# Fitting an antibody to the helical face of a tail fibers protein

How do you cover a surface where greasy side chains share helices with polar amides and positive charges? That is the problem at this site on our target, a tail fibers protein. Burying the greasy groups is favorable, but any polar group cut off from water needs a new partner.

Here is the target: MYKYSETTDYIYLSELNYQNLPSDLVNITKEEVDIYLGNNIPSGKRRVKNSYPFVLEDIPQPSVEEIILAKSKEEHAWVTSELNNIQVELMYHWTDDQRATSTLDAWKLYARQLRDYTTADENGVPSICGESRPVRP

And here is our starting antibody Fv: VH: EVQLVQSGAEVKKPGESLKISCKGSGYTFTPFIMGWVRQMPGKGLEWMGIIFAQLGVTRYSPSFQGQVTISADKSITTAYLQWSSLKASDTAMYYCARFVFVEENIYWGQGTLVTVSS VL: DIVMTQTPLSSPVTLGQPASISCRSSQSLDGSSFILGLSWLQQRPGQPPRLLIYDASNRASGVPDRFSGSGAGTDFTLKISRVEAEDVGVYYCMQTRKGHVTFGGGTKVEIK

Backbone model:
């Protein structure tokens, strides 16, 4: 026989001895255990914890707007990281360092492509303006 | 916004040492390229030299080679200009200039006035 | 060293009229090693310099379209199509060949 405590959010078995039982135990059925406390919870749902009778709630899904913003933040961060790397390449070209790769003009073009790929508004909110990431020369 | 803040005005006597600073803030670019420019009273701009902090490389104008030391502390995004022994002819305004090639721009400090009176 | 020679030394101009500033280098500035290329700086009275033009003809961010640059090789020009009161100051050409920077002597633009 199964018992449940809302306070502890635990199942207790009648056959077992526990040192400290909560004072709010209620009897629950094996069907309730199988549905709400087992692996049979439907996809996209979760049990409301510390609550009896048992109910399921939807797992919150991000809105389309939230998904777009998260992608925009990711792409803008990538652009910023790439622009830092380009600064080093441009220093190599300016000093005729043998570590320089490609051409000065190719790196200058790539930097402009990156600045065109994402933007941030006056509040720092990023947007994607291009269809795909620019490619290193 | 990118800002360069230079240390305050200095009044010195000939023979004294001096180290002035230029600290960058306002954006996250880690590689920095910092130049120093002198402007004597009523005169034009003179290039002194540049430090490429990520390369650990400093290049001086021939007129300033051996006359000053340019250095940087990458951890605080700060460049320095230093004299071991000032001359009255070192009286000038000194500007730092940060080159940000990926933005195709140069950012300038507010200037540090150095007065060396004999 | 590359020597940069500016003319005129002073350019008094009537408000709303054009100004033209010339810069000549002692060596050709054509080549692949130039970051920012031939540049023009503006220094307003009591202010640090600011970049106006890079790579001979490209306006820096926030620079009004009344400023234009041209030239190649050894001869370069900065033009202000209609001088405004805020354009008073000293203008410098700057070359950036191979990590060596040199300035022109400057041209003072003033309202007459």
């Amino acid at each position: 026989m199964y018992k449940y405590s809302e306070t502890t959010d635990y199942i207790y078995l009648s056959e077992l001895n526990y040192q400290n039982l909560p004072s709010d135990l209620v009897n629950i059925t094996k069907e309730e255990v199988d549905i709400y406390l087992g692996n049979n919870i439907p996809s996209g749902k979760r049990r409301v914890k510390n609550s009896y009778p048992f109910v399921l709630e939807d797992i919150p899904q991000p809105s389309v707007e939230e998904i777009i913003l998260a992608k925009s933040k990711e792409e803008h961060a990538w652009v910023t990281s790439e622009l830092n790397n380009i600064q080093v390449e441009l220093m190599y070209h300016w000093t005729d360092d043998q570590r320089a790769t490609s051409t000065l003009d190719a790196w200058k073009l790539y930097a402009r492509q990156l600045r065109d790929y994402t933007t941030a508004d006056e509040n720092g909110v990023p947007s994607i303006c291009g269809e795909s990431r620019p490619v290193r020369p | 916004e990118v800002q360069l803040v230079q240390s305050g005005a200095e009044v010195k006597k000939p023979g004294e040492s001096l180290k002035i600073s230029c600290k960058g803030s306002g954006y996250t670019f880690t590689p920095f390229i910092m130049g120093w420019v002198r402007q004597m009273p009523g005169k034009g701009l003179e290039w002194m030299g540049i430090i490429f902090a990520q390369l650990g490389v400093t290049r001086y104008s021939p007129s300033f080679q051996g006359q000053v030391t340019i250095s940087a502390d990458k951890s605080i995004t700060t460049a320095y200009l230093q004299w071991s022994s000032l001359k009255a002819s070192d009286t000038a305004m000194y500007y730092c200039a940060r080159f940000v090639f990926v933005e195709e721009n140069i950012y300038w400090g507010q200037g540090t006035l150095v007065t060396v009176s004999s | 060293d590359i020597v940069m020679t500016q003319t005129p030394l002073s350019s008094p101009v009537t408000l709303g009229q054009p100004a033209s500033i010339s810069c000549r280098s002692s060596q050709s500035l054509d080549g692949s090693s130039f970051i920012l290329g031939l540049s023009w700086l503006q220094q307003r009275p009591g202010q640090p310099p600011r970049l106006l033009i890079y790579d001979a003809s490209n306006r820096a961010s926030g620079v009004p379209d009344r400023f234009s640059g041209s030239g190649a090789g050894t001869d370069f020009t900065l033009k202000i199509s209609r001088v405004e009161a805020e354009d008073v100051g000293v203008y410098y050409c700057m070359q950036t060949r191979k990590g060596h920077v040199t300035f022109g002597g400057g041209t003072k633009v003033e309202i007459k």

Every structure and outcome we discuss is computed, and none is measured in an assay. Numbering runs sequentially along each chain. I label antibody residues heavy-chain or light-chain, so unlabelled residues belong to the target. Each candidate modifies, and is compared with, the baseline, our best design so far.

## The hydrophobic patch around Trp94

We begin with heavy-chain V102A and light-chain I35L. The valine nestles among Leu83, Ile86, Gln87 and Ala111, while the isoleucine touches Leu90, Trp94 and Leu104. The pair is predicted to weaken binding. No reliable pose emerges, so lost bulk or altered branching is only a guess at the cause.

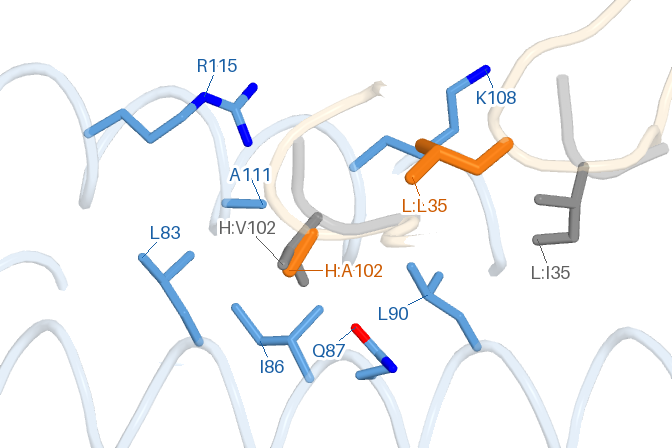
Heavy-chain V102A and light-chain I35L, with old side chains gray, new ones orange, and target residues including Leu83, Gln87 and Leu90 blue. Only one of the repeated predictions is pictured each time, with dashes for its possible hydrogen bonds; only those that persist from model to model count as bonds in the text.

Next come heavy-chain F52H and light-chain G99N. The phenylalanine lies against Met91, Trp94 and Thr95, and the glycine grazes Trp94. The modelled interface deteriorates. Again we have no dependable pose, though both replacements may be too polar for this patch.

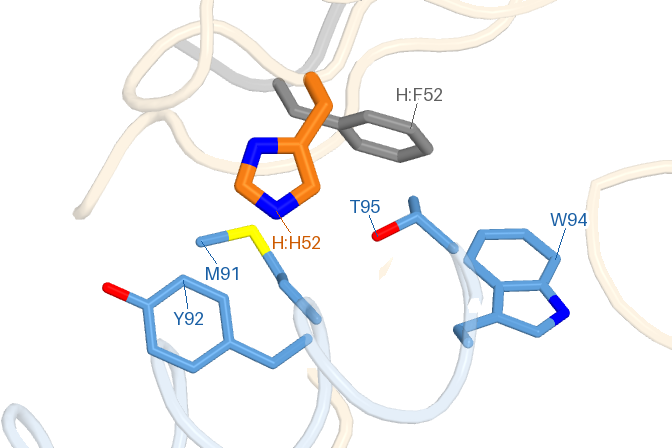
Heavy-chain F52H beside Met91, Tyr92, Trp94 and Thr95.

Now take heavy-chain F101L with light-chain G99T. This phenylalanine, in CDR-H3, touches Leu90 and Trp94 and makes a backbone hydrogen bond to Gln87; the glycine is the one skimming Trp94. The modelled interface improves greatly, and this becomes our baseline. Leucine keeps the ring's contacts, while threonine settles against Trp94. Fuller coverage of the tryptophan may help, but we cannot divide the credit between the swaps.

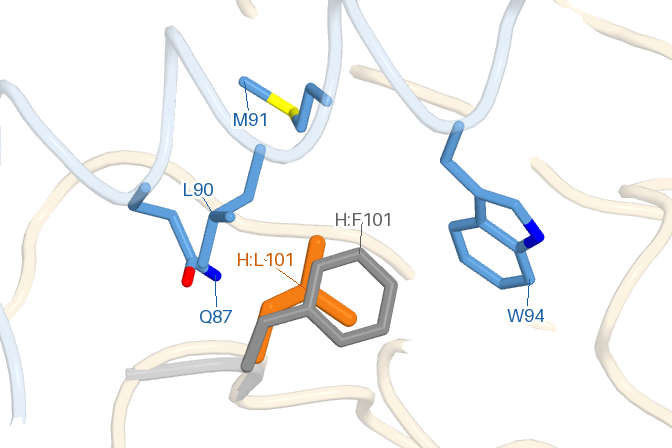
Heavy-chain F101L among Gln87, Leu90, Met91 and Trp94.

What about heavy-chain F99V with light-chain S33Y? The phenylalanine rests on Trp94, with a backbone hydrogen bond to Gln87, and the serine brushes Leu104. We expect a weaker binder. Valine still reaches Trp94, but the hydrogen bond disappears, and tyrosine adds no real contact. Perhaps the phenylalanine ring helps position its loop.

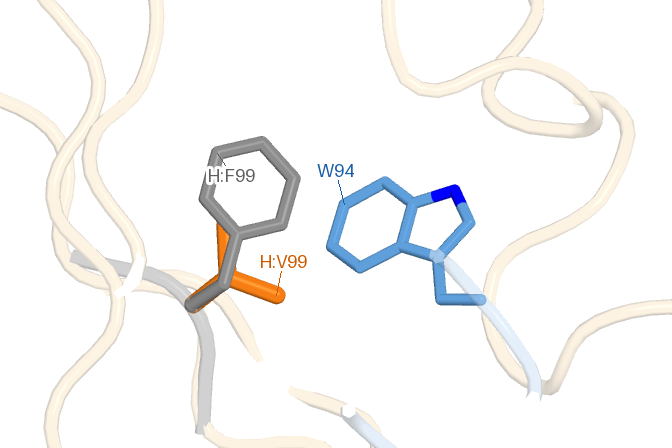
Heavy-chain F99V next to Trp94.

Heavy-chain I33V trims a residue touching Met91 and Trp94, while light-chain K98T replaces one that hardly reaches Trp94. Together they are predicted to strengthen binding, and both enter the baseline. Valine keeps only Met91, the new threonine stays peripheral, and light-chain Thr96 gains packing against Trp94. Smaller side chains may let their neighbors settle closer.

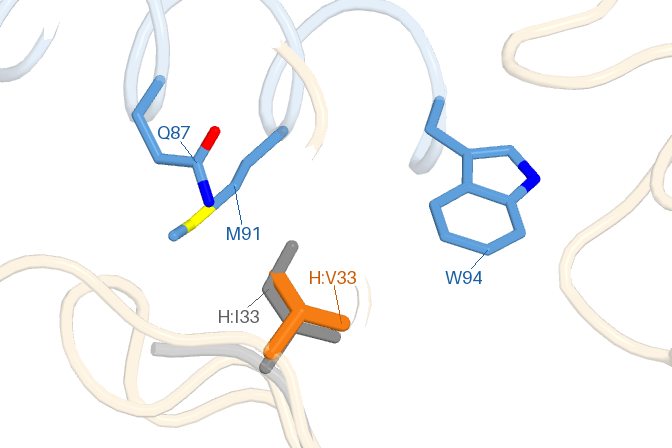
Heavy-chain I33V with Gln87, Met91 and Trp94.

Consider heavy-chain F52R with light-chain I35Q. The phenylalanine covers Met91, Trp94 and Thr95, and the isoleucine meets Trp94 and Leu104. This candidate is expected to be a much weaker binder. Its pose is too uncertain to read, but placing a charge and an amide against a hydrophobic surface is plausibly costly.

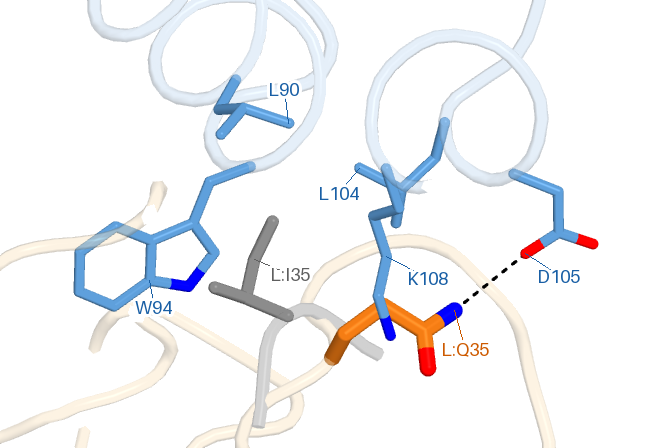
Light-chain I35Q near Leu90, Trp94, Leu104 and Lys108.

## The flanks at Asn84 and Lys108

In heavy-chain F29N/Q54I, the outgoing phenylalanine contacts Thr80, Leu83 and Asn84, and the glutamine just reaches Met91. Predicted binding is essentially unchanged, so the baseline stays. Asparagine merely brushes Asn84, while isoleucine presses against Met91. Light-chain Ile35 gains a backbone hydrogen bond to Lys108, and light-chain Thr96 loses its Trp94 packing. Gains and losses may cancel.

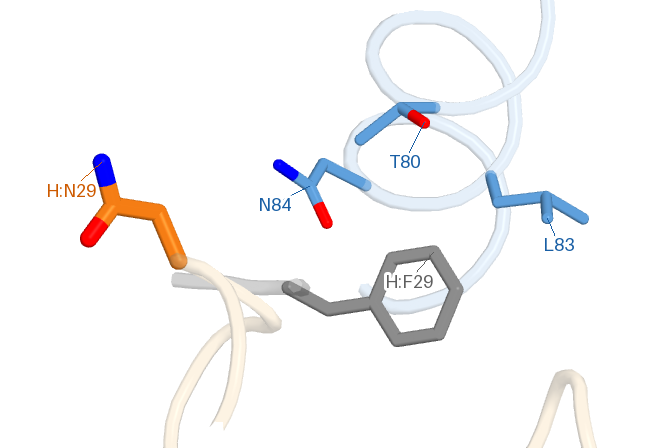
Heavy-chain F29N beside Thr80, Leu83 and Asn84.

Heavy-chain T28K changes a residue at the fringe of Thr80 and Asn84, and light-chain I35D replaces the isoleucine on Trp94 and Leu104. Here the modelled interface deteriorates. The new lysine remains marginal. Aspartate forms a salt bridge with Lys108, as does heavy-chain Glu104, which abandons Arg112 and Arg115. The new charge pairs apparently fail to repay the lost contacts.

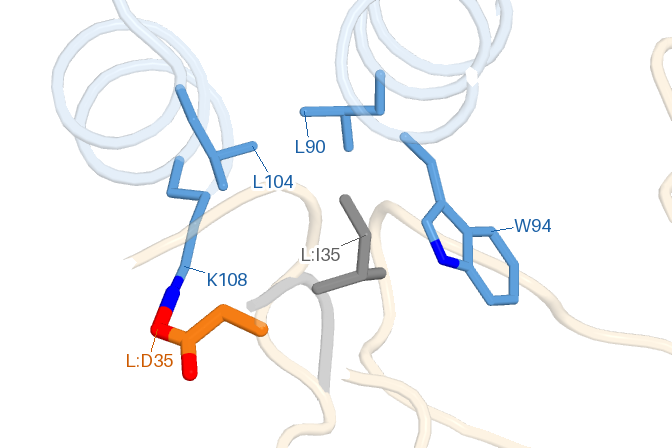
Light-chain I35D among Leu90, Trp94, Leu104 and Lys108.

## The helix end at Thr95

Light-chain S33G/T99S shortens a serine touching Leu104 and a threonine touching Trp94 and Thr95. The swaps are predicted to weaken binding. Glycine only grazes Lys108, the new serine only grazes Trp94, and light-chain Phe34 loses a backbone hydrogen bond to Lys108. Threonine's methyl group probably supplies useful packing, though glycine could also loosen CDR-L1.

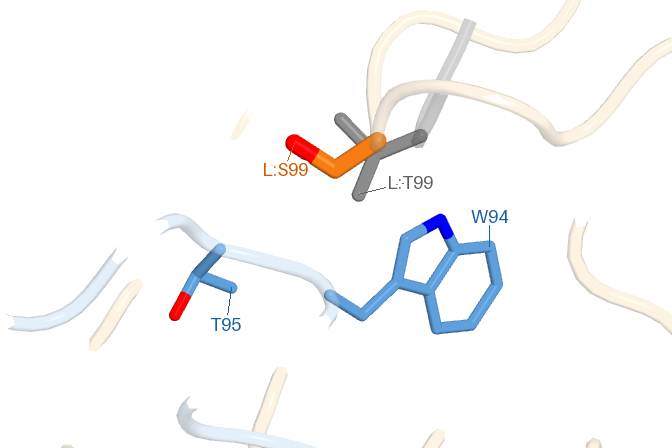
Light-chain T99S beside Trp94 and Thr95.

Heavy-chain F52Y adds a hydroxyl to the ring over Met91, Trp94 and Thr95, while light-chain T98F enlarges a residue at the edge of Trp94. The expected result is a weaker binder. Both positions keep their contacts, so these offer no explanation. Farther away, heavy-chain Phe99 loses its hydrogen bond to Gln87 and heavy-chain Leu101 its packing there, suggesting a shifted fit.

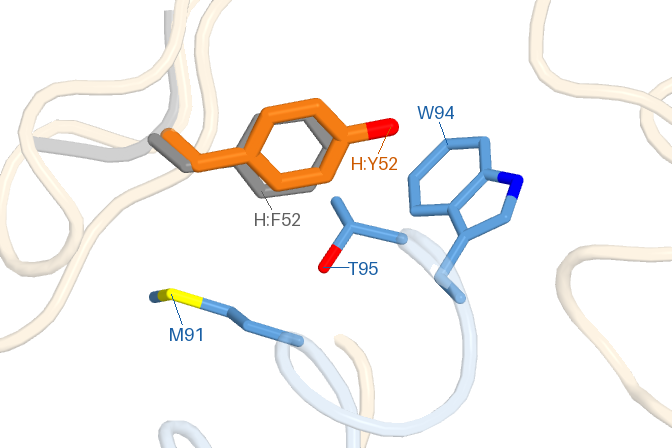
Heavy-chain F52Y with Met91, Trp94 and Thr95.

## The arginine pair and the surroundings of Gln87

Turn to heavy-chain R59L/E104W. The arginine lightly touches Thr95, and the glutamate forms salt bridges with Arg112 and Arg115. The modelled interface deteriorates sharply. Leucine finds no lasting contact, and tryptophan lies across Lys108, Ala111 and Arg112. A neutral ring, however large, seems a poor substitute for a negative charge here.

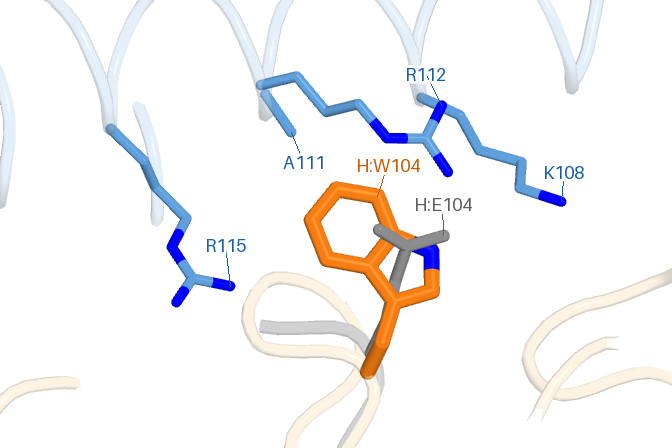
Heavy-chain E104W near Lys108, Ala111, Arg112 and Arg115.

Heavy-chain L101V comes with light-chain D55Q. The leucine spans Gln87, Leu90, Met91 and Trp94, while the aspartate makes glancing contact with Lys108. This combination is predicted to weaken binding greatly. Valine retains only Leu90 and loses the backbone hydrogen bond to Gln87; glutamine stays marginal. Valine probably lacks the reach of leucine or phenylalanine, although removing the charge may also matter.

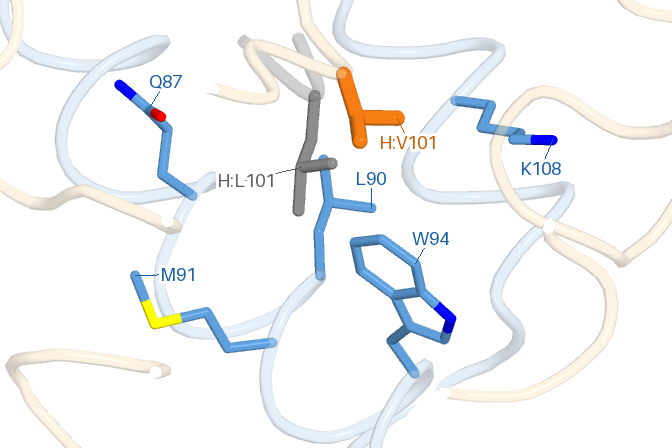
Heavy-chain L101V with Gln87, Leu90, Met91 and Trp94.

Heavy-chain F29V/F32L replaces two CDR-H1 rings, the first against Thr80, Leu83 and Asn84, the second scarcely meeting Met91. We expect a stronger binder, and both swaps join the baseline. Valine now contacts Gln87, leucine remains peripheral, and heavy-chain Thr28 and Thr30 gain hydrogen bonds to Asn84. Less bulk may allow the loop to lie closer to the helix.

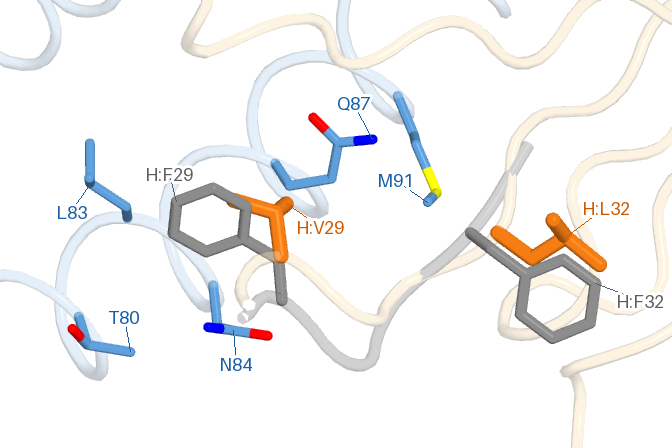
Heavy-chain F29V/F32L alongside Thr80, Leu83, Asn84, Gln87 and Met91.

Now pair heavy-chain F99N with light-chain V101I. The phenylalanine has its Trp94 packing and its backbone hydrogen bond to Gln87, and the valine skims Trp94. The modelled interface deteriorates severely. Isoleucine does meet Trp94, but asparagine holds no stable contact, and CDR-H1 loses hydrogen bonds and packing at Asn84. As with valine at this heavy-chain position, losing the ring may unsettle the surrounding structure.

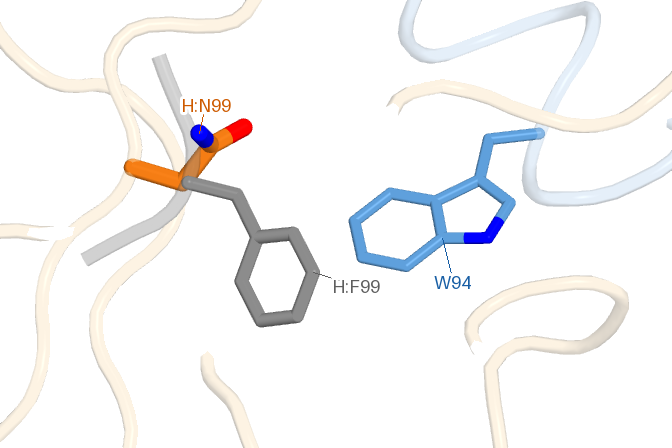
Heavy-chain F99N next to Trp94.

## The whole interface

The best design carries heavy-chain F29V/F32L/I33V/F101L and light-chain K98T/G99T. Its interface is confidently modelled, and it is expected to be a much stronger binder than the start.

Here is its sequence: VH: EVQLVQSGAEVKKPGESLKISCKGSGYTVTPLVMGWVRQMPGKGLEWMGIIFAQLGVTRYSPSFQGQVTISADKSITTAYLQWSSLKASDTAMYYCARFVLVEENIYWGQGTLVTVSS VL: DIVMTQTPLSSPVTLGQPASISCRSSQSLDGSSFILGLSWLQQRPGQPPRLLIYDASNRASGVPDRFSGSGAGTDFTLKISRVEAEDVGVYYCMQTRTTHVTFGGGTKVEIK

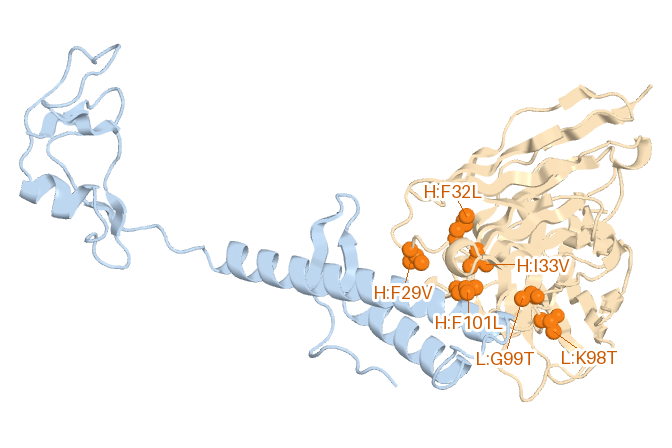
The final complex, with the target pale blue, the binder pale orange, and side chains that differ from the start as orange spheres.

So what does this target want? Since the swaps come in pairs, preferences at single positions remain inferences. Around Leu90, Met91 and Trp94, the predictions favor a fitted hydrophobic cover: phenylalanine at heavy-chain 52 and 99, leucine at heavy-chain 101, isoleucine at light-chain 35 and threonine at light-chain 99. Heavy-chain Val102 extends that cover toward Leu83 and Ile86.

They also favor partners for the polar groups: CDR-H3 backbone hydrogen bonds for Gln87, heavy-chain Thr28 and Thr30 for Asn84, heavy-chain Glu104 for Arg112 and Arg115, and light-chain Asp55 for Lys108. Modest side chains suit heavy-chain 29, 32 and 33 and light-chain 98.

The predictions disfavor making the hydrophobic cover more polar, shortening it until it loses reach, and trading the arginine salt bridges for bulk.